Engineer: The starting design is a nanobody against a histidine kinase/HSP90-like ATPase domain-containing protein from a Clostridiales bacterium.

Target: MKNRSEIRMPAGAGNILPLRLFFSGMATRAGLDVDDIEDVKAAVSEACVLLMAGAGGGELRITVESGDGLWAECAVEGYEEETFDADAAGMSRIILEALADEADFFDRDGKTERLSFKFRTRV

Nanobody: QVQLVESGGGLVQAGGSLRLACIASGRTFSNDIIAWFRQAPGKEREFVAAIHWRLGITYYGESVKGRFTISRDNAKNTVYLQMNRLKPEDTAVYFCAATEGGFGGATDPEFYDFWGQGTQVTVSS

Computed backbone of the complex, before any changes:
């Protein structure tokens, strides 16, 4: 049985910490070890920063499933376009791809508006 | 409690080199971002360079790219800033900072939770 949760909150740097705490709990429930939990928390931070890049205001929509590992989908909605720092976005993407077992990015007009990542349990 | 202690600052002639070190203590780092910032008199704090502790991925401010190199030694819990071809414009107090935030925010000093006391670098013409 999968545990599926959804969070919606304003897109802002101040909301990264609450999300890291939530994902720490979901990762624990998914059976991830301590090192993987730290990587999940870091992946959440990178996901948020990437989605907020070039986005003024708006809302973060986070879906997480825990059961056979941890899977998450993160999106930003209802934002106004702002000056976009492609280098900063690229750095977050590189880190996410290095940390997660799987990461997928969905861009529109060069801006990532939605992404997903997965962490598998270790045997 | 994380503590960051910088060293290696000093006076150097233009064209010279210095190596700064930032020794971290208080916990084991993993996905932390460690960065150098600098502040010249009367100016705002400027991003210099950042490194992802575990992955070793780096990013540089435009004014130092090609001249400065950031690196880390995980065994010594230390981050280094090798500064080559120094210019009078590089004169500043250099601060080491750390955060668990995302690397895409590495250039913004407000994303950093811990700061060192700073070390003075003076480049004479």
């Amino acid at each position: 049985m999968k545990n599926r949760s959804e969070i919606r909150m304003p897109a802002g740097a101040g909301n990264i910490l609450p999300l890291r705490l939530f994902f720490s709990g979901m990762a624990t429930r998914a059976g991830l070890d301590v090192d993987d939990i730290e990587d999940v928390k870091a992946a959440v931070s990178e996901a948020c920063v990437l989605l907020m890049a070039g986005a003024g205001g708006g809302e973060l929509r986070i879906t997480v499933e825990s059961g056979d590992g941890l899977w998450a989908e993160c999106a930003v909605e209802g934002y106004e376009e702002e000056t976009f720092d492609a280098d900063a976005a690229g750095m977050s993407r590189i880190i996410l791809e290095a940390l997660a077992d799987e990461a997928d990015f969905f861009d529109r007009d060069g801006k990532t508006e939605r992404l997903s990542f997965k962490f598998r349990t270790r045997v | 409690q994380v503590q960051l202690v910088e060293s290696g600052g000093g006076l150097v002639q233009a064209g010279g080199s210095l190596r700064l070190a930032c020794i971290a203590s208080g916990r084991t780092f993993s996905n932390d971002i460690i960065a150098w910032f600098r502040q010249a008199p009367g100016k705002e704090r400027e991003f210099v360079a950042a490194i992802h502790w575990r992955l070793g991925i780096t990013y540089y401010g435009e004014s130092v790219k090609g001249r400065f190199t950031i690196s880390r030694d995980n065994a010594k819990n230390t981050v280094y800033l090798q500064m080559n071809r120094l210019k009078p414009e590089d004169t500043a107090v250099y601060f080491c900072a750390a955060t668990e935030g995302g690397f895409g925010g590495a250039t913004d000093p407000e994303f950093y939770d811990f700061w060192g006391q700073g070390t003075q670098v003076t480049v004479s013409s």

How does it sit?

Analyst: All structures and outcomes here are computed, and none has been tested experimentally. Numbering is sequential along each chain, without an antibody scheme. The nanobody lies against target helices. CDR1's Asn31 and CDR2's Arg54 engage the target's Asp39, while His52, Leu55, Ile57 and Tyr59 cover the stretch from target Asp87 to Ala98. In CDR3, Glu100, Phe103, Gly104 and Phe111 reach target Arg20, Glu46, Ser92 and Ala13, respectively.

Engineer: What does Gly104Asn do?

Analyst: It is predicted to destabilize the complex greatly. Asn104 keeps glycine's backbone hydrogen bond to target Ser92 and adds packing on Val49, Ala53 and Ala89. However, the nanobody's Glu100 loses its backbone bond to target Arg20, and Phe111 leaves target Ala13. A polar amide in this nonpolar spot may displace the loop.

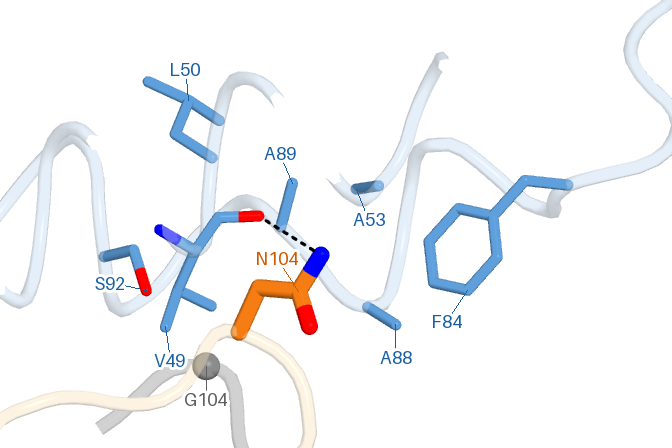
Gly104Asn near target Val49, Ala53, Ala89 and Ser92, with the old residue gray, the new one orange and the target blue. The close-ups each come from a single predicted structure, whose polar contacts are dashed; a bond that most other predictions lack is treated as absent in the text.

Engineer: And Tyr112Leu?

Analyst: That is predicted to strengthen binding, so this candidate becomes the parent. Neither residue at this CDR3 position touches the target consistently, so the contacts leave the gain unexplained.

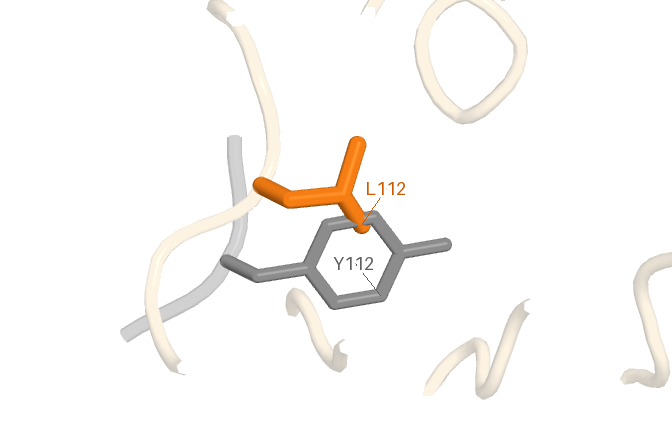
Tyr112Leu, with no target residue close enough to draw.

Engineer: How about Thr58Ser + Gly101Ala + Gly102Ile?

Analyst: The set is predicted to be very damaging. Ser58 loses threonine's faint contact with target Met91. Both glycines only graze the target; Ala101 now packs on its Ala42, but Ile102 still just brushes the surface. Glu100 loses the backbone bonds it makes to target Arg20 and Ser45 in the parent. The loop may need glycine's flexibility, though no mutation is isolated.

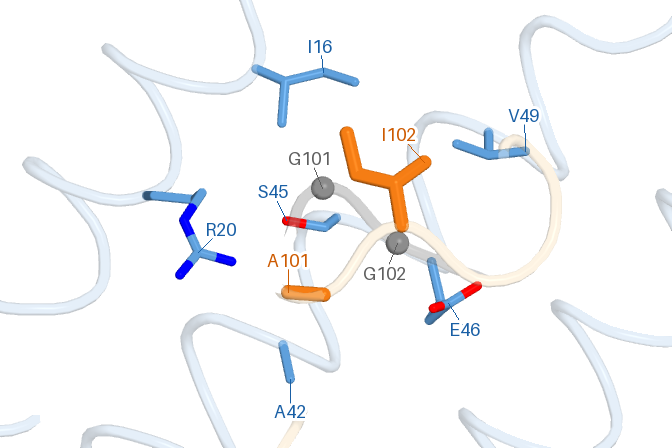
Gly101Ala + Gly102Ile near target Ile16, Ala42, Ser45 and Val49, with the old binder overlaid on the new pose.

Engineer: What about Arg54Lys?

Analyst: It is predicted to be tolerated, with little change, and the parent stays. Lysine retains the salt bridge to target Asp39, suggesting that either positive side chain serves.

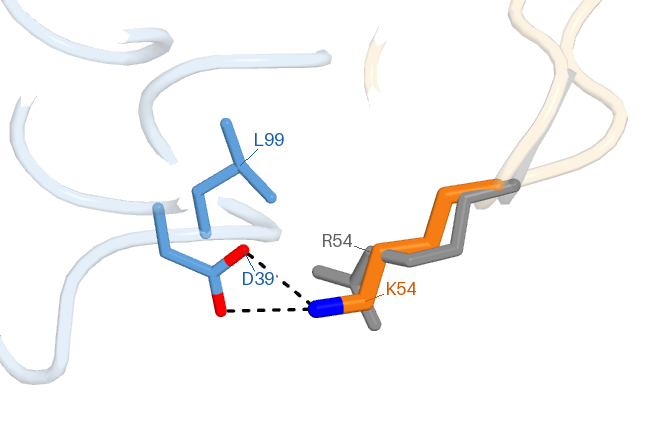
Arg54Lys beside target Asp39 and Leu99.

Engineer: What comes of His52Ile + Ile57Met + Asp108Thr?

Analyst: Together they are predicted to weaken binding sharply. Ile52 packs on target Ile95 as histidine does, Met57 shifts from Ile95 to Met91, and position 108 stays out of steady contact. These modest changes do not explain so large a loss.

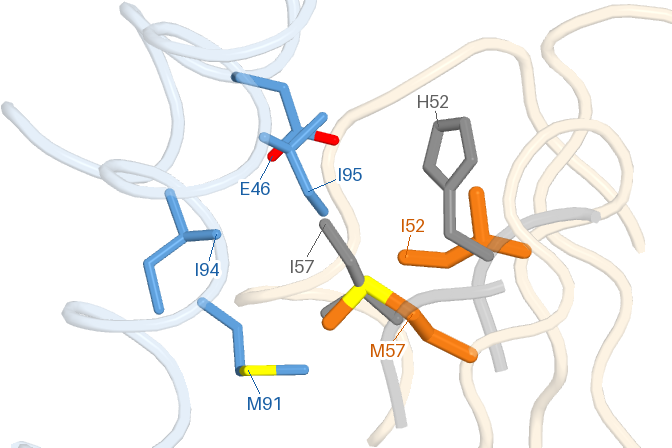
His52Ile + Ile57Met near target Met91, Ile94 and Ile95.

Engineer: And Ile57Leu + Tyr59Asp + Gly102Leu?

Analyst: A large destabilization of the complex is predicted. Leu57 adds target Ile94 to its Ile95 contact, and Leu102 packs on target Ile16, Ser45 and Val49. But Asp59 gives up tyrosine's hydrogen bond to target Asp85 and its packing on Asp87, Ala88 and Met91, plausibly repelled by those aspartates. CDR3 also trades its backbone bonds to target Arg20, Ser45 and Ser92 for new ones to Glu46. The blame cannot be apportioned.

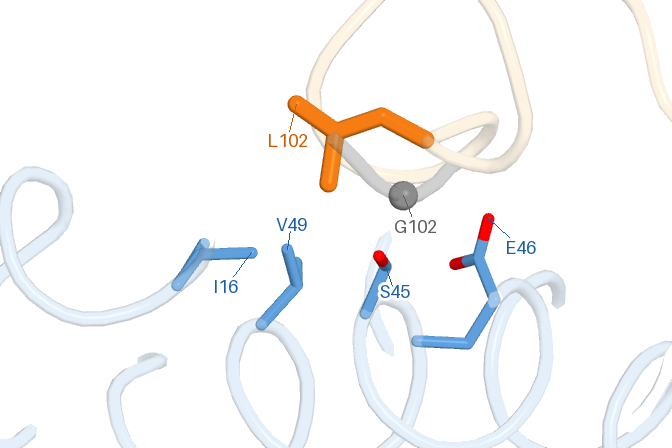
Gly102Leu among target Ile16, Ser45, Glu46 and Val49.

Engineer: How does Ile33Glu + Thr58Val + Gly104Asp fare?

Analyst: It is predicted to be strongly damaging. Ile33 in CDR1 grazes target Glu46, so glutamate there brings like charges together. Val58 loses the light touch on target Met91. Asp104 drops the bond to target Ser92 and only skims nonpolar Val49. Either new acid could be costly.

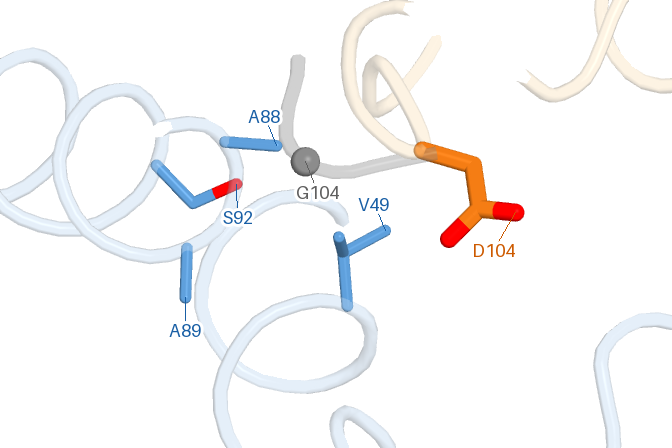
Gly104Asp near target Val49, Ala88, Ala89 and Ser92.

Engineer: What about Ile33Phe + Leu55Ile + Phe111Tyr?

Analyst: This candidate is predicted to weaken binding greatly. Phe33 gains packing on target Glu46 and Ile95, but Ile55 loosens leucine's hold on target Ile95, Ala98 and Leu99. Tyr111 keeps target Ala13 and loses Phe84, and Gly104's bond to target Ser92 disappears. The added ring apparently does not make up for those losses.

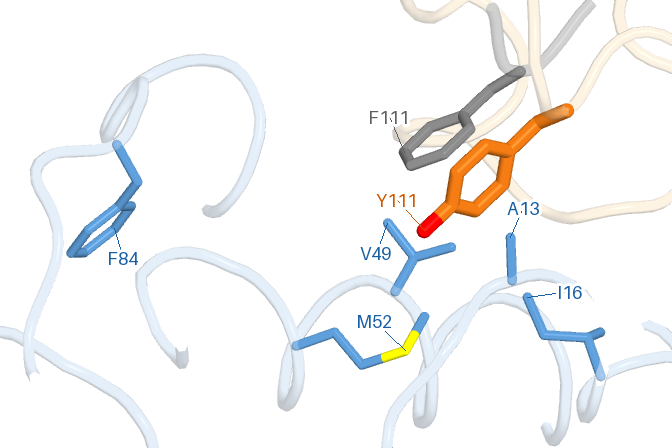
Phe111Tyr near target Ala13, Met52 and Phe84.

Engineer: What does Tyr59Lys do?

Analyst: It is predicted to destabilize the complex. Lysine turns the hydrogen bond with target Asp85 into a salt bridge and still packs on Ala88 and Met91, but loses Asp87. Tyrosine's broad ring probably offers more than an exposed charge pair.

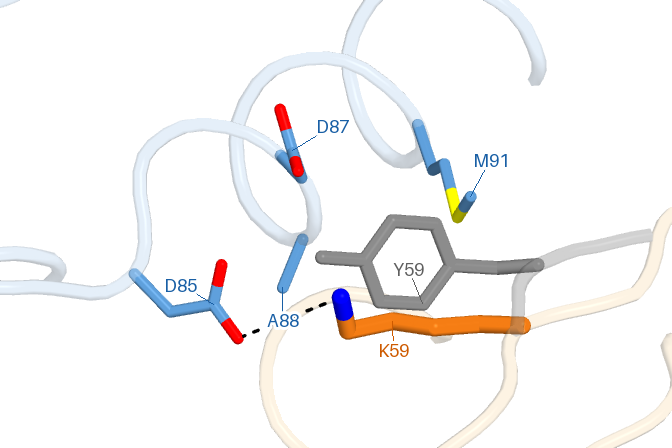
Tyr59Lys beside target Asp85, Asp87, Ala88 and Met91.

Engineer: And Asp108Lys?

Analyst: The mutation is predicted to be damaging. Aspartate at this CDR3 position has no lasting target contact, whereas lysine bonds to the backbone of target Thr83 and packs on Phe84. Those additions do not account for the decline.

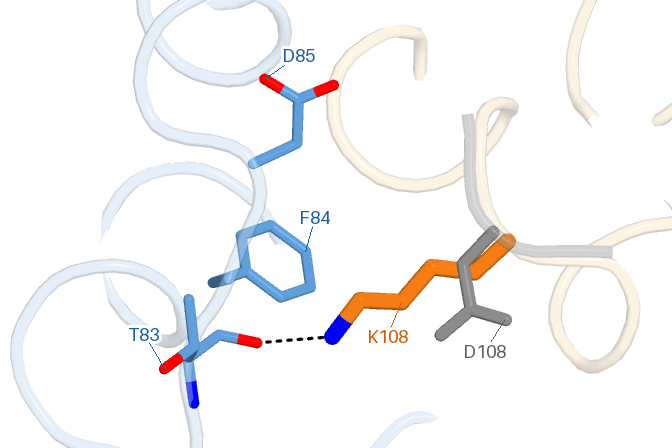
Asp108Lys near target Thr83, Phe84 and Asp85.

Engineer: What happens with His52Phe + Glu100Leu + Gly104Ala?

Analyst: The combination is predicted to stabilize the complex, and it becomes the parent. Phe52 extends its packing from target Ile95 to Leu99, although Leu55 loses its contact with Ile95. Leu100 gives up the salt bridge to target Arg20 yet keeps the backbone bonds to Arg20 and Ser45. Ala104 retains the bond to target Ser92 and adds packing on Val49 and Phe84. A methyl may fit where asparagine and aspartate do not, but the credit belongs to the set.

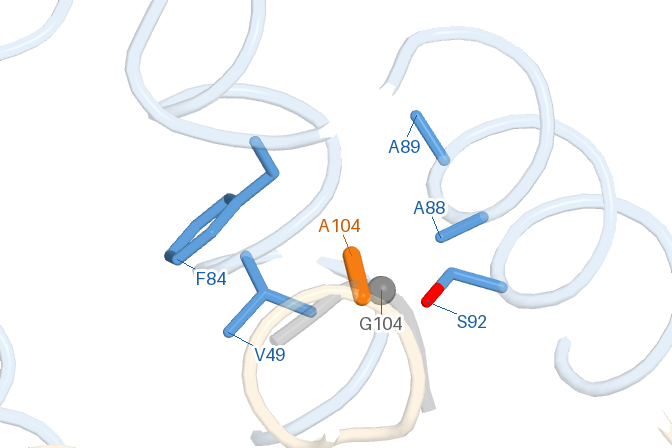
Gly104Ala among target Val49, Phe84, Ala89 and Ser92.

Engineer: What does Asp108Lys do in this parent?

Analyst: Here it is predicted to be neutral, and it is not carried forward. Lysine again adds contacts with target Thr83 and Phe84 where aspartate has none. Its effect seems to depend on the background, with no benefit in either case.

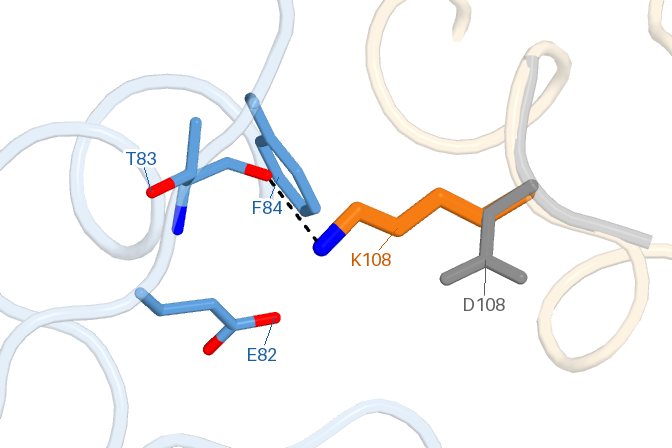
Asp108Lys near target Glu82, Thr83 and Phe84.

Engineer: How about Phe103Ser?

Analyst: Binding is predicted to weaken substantially. Serine keeps the backbone bond to target Glu46, adds another hydrogen bond to it and still touches Met91, but no longer reaches Ile95. Ala104 and Phe111 also lose target Phe84. The ring probably anchors CDR3 in a way that a small polar group cannot.

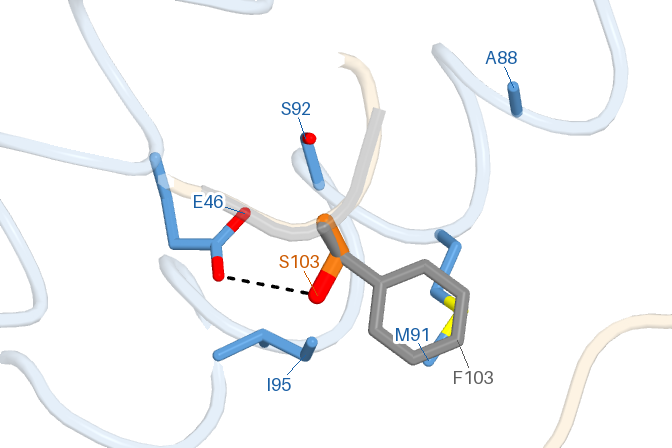
Phe103Ser near target Glu46, Met91 and Ile95.

Engineer: And Asn31Met?

Analyst: It is predicted to be severely damaging. Asparagine hydrogen-bonds to target Asp39 and the backbone of Glu38, and packs on Ala42. Methionine holds none of these contacts, presumably because it lacks the amide's hydrogen-bond donor.

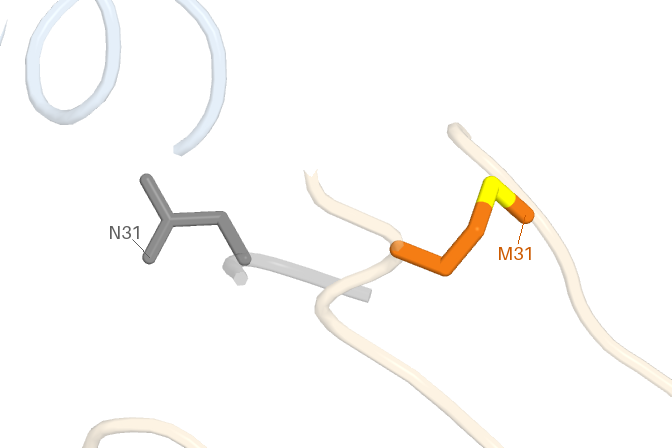
Asn31Met, with the old binder overlaid on the new pose and no target residue near enough to draw.

Engineer: What of Asn31Tyr + Gly101Trp + Phe111Ile?

Analyst: These are predicted to destabilize the complex heavily. Tyr31 also loses all of asparagine's contacts, and Ile111 gives up phenylalanine's packing on target Ala13, Met52 and Phe84. Trp101 packs on target Ile16, which glycine only grazes, but neighboring Leu100 loses its bond to target Arg20. Any of the three could contribute.

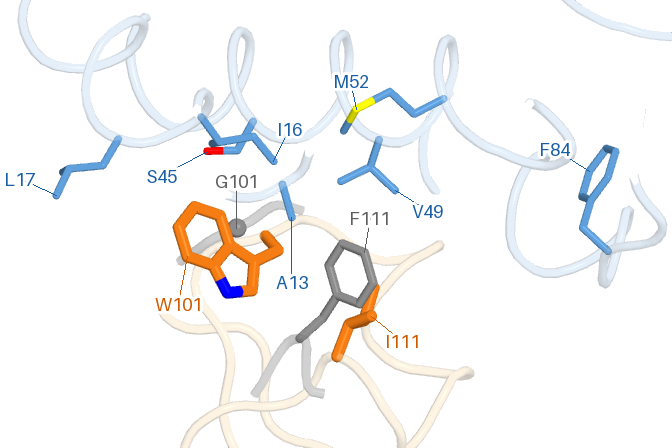
Gly101Trp + Phe111Ile near target Ala13, Ile16, Met52 and Phe84.

Engineer: And Arg54Lys in this parent?

Analyst: Again it is predicted to be tolerated, without a gain, so arginine stays. Both residues form the salt bridge with target Asp39.

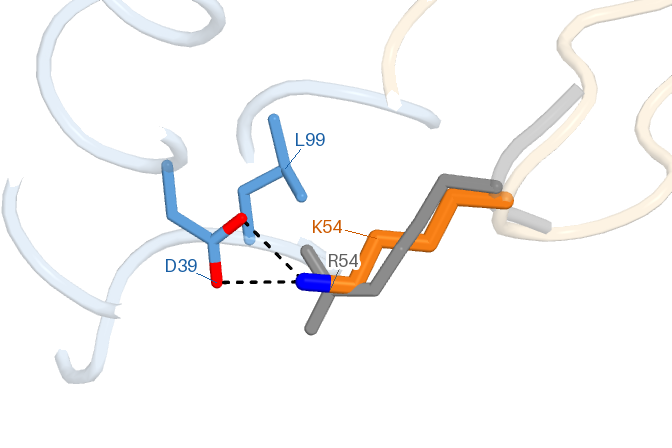
Arg54Lys near target Asp39 and Leu99.

Engineer: Which design comes out best overall?

Analyst: The one carrying His52Phe + Glu100Leu + Gly104Ala + Tyr112Leu. It is predicted to strengthen binding relative to the start, and its interface is modelled with confidence.

Final design: QVQLVESGGGLVQAGGSLRLACIASGRTFSNDIIAWFRQAPGKEREFVAAIFWRLGITYYGESVKGRFTISRDNAKNTVYLQMNRLKPEDTAVYFCAATLGGFAGATDPEFLDFWGQGTQVTVSS

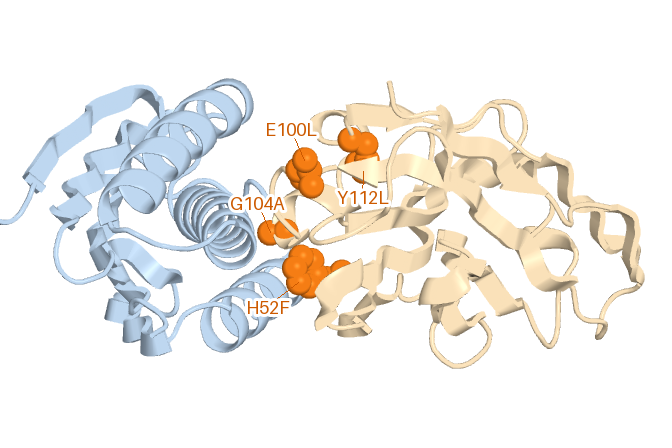
The whole final complex, with the target pale blue, the binder pale orange and the side chains that differ from the start as orange spheres.

Engineer: So what does this target want from a binder?

Analyst: The predictions favor polar partners for its Asp39: an amide at nanobody position 31 and arginine or lysine at 54. Aromatic rings cover much of the rest, with Phe52 on target Ile95 and Leu99, Tyr59 along Asp85 to Met91, Phe103 on Met91 and Ile95, and Phe111 on Ala13, Met52 and Phe84. The evidence is most direct for Asn31, Tyr59 and Phe103, where single replacements do worse.

They also favor a CDR3 that keeps its backbone bonds to target Arg20, Ser45, Glu46 and Ser92. That goes with glycines at 101 and 102 and a small residue at 104, while 100 need not be charged. Leucine is favored over tyrosine at 112, despite making no steady contact.

The predictions argue against asparagine at 104 and, from combinations only, against enlarging 101 or 102 or placing acids at 33, 59 or 104. Extra contacts alone are a poor guide, especially when they come at the cost of the existing backbone bonds or ring packing.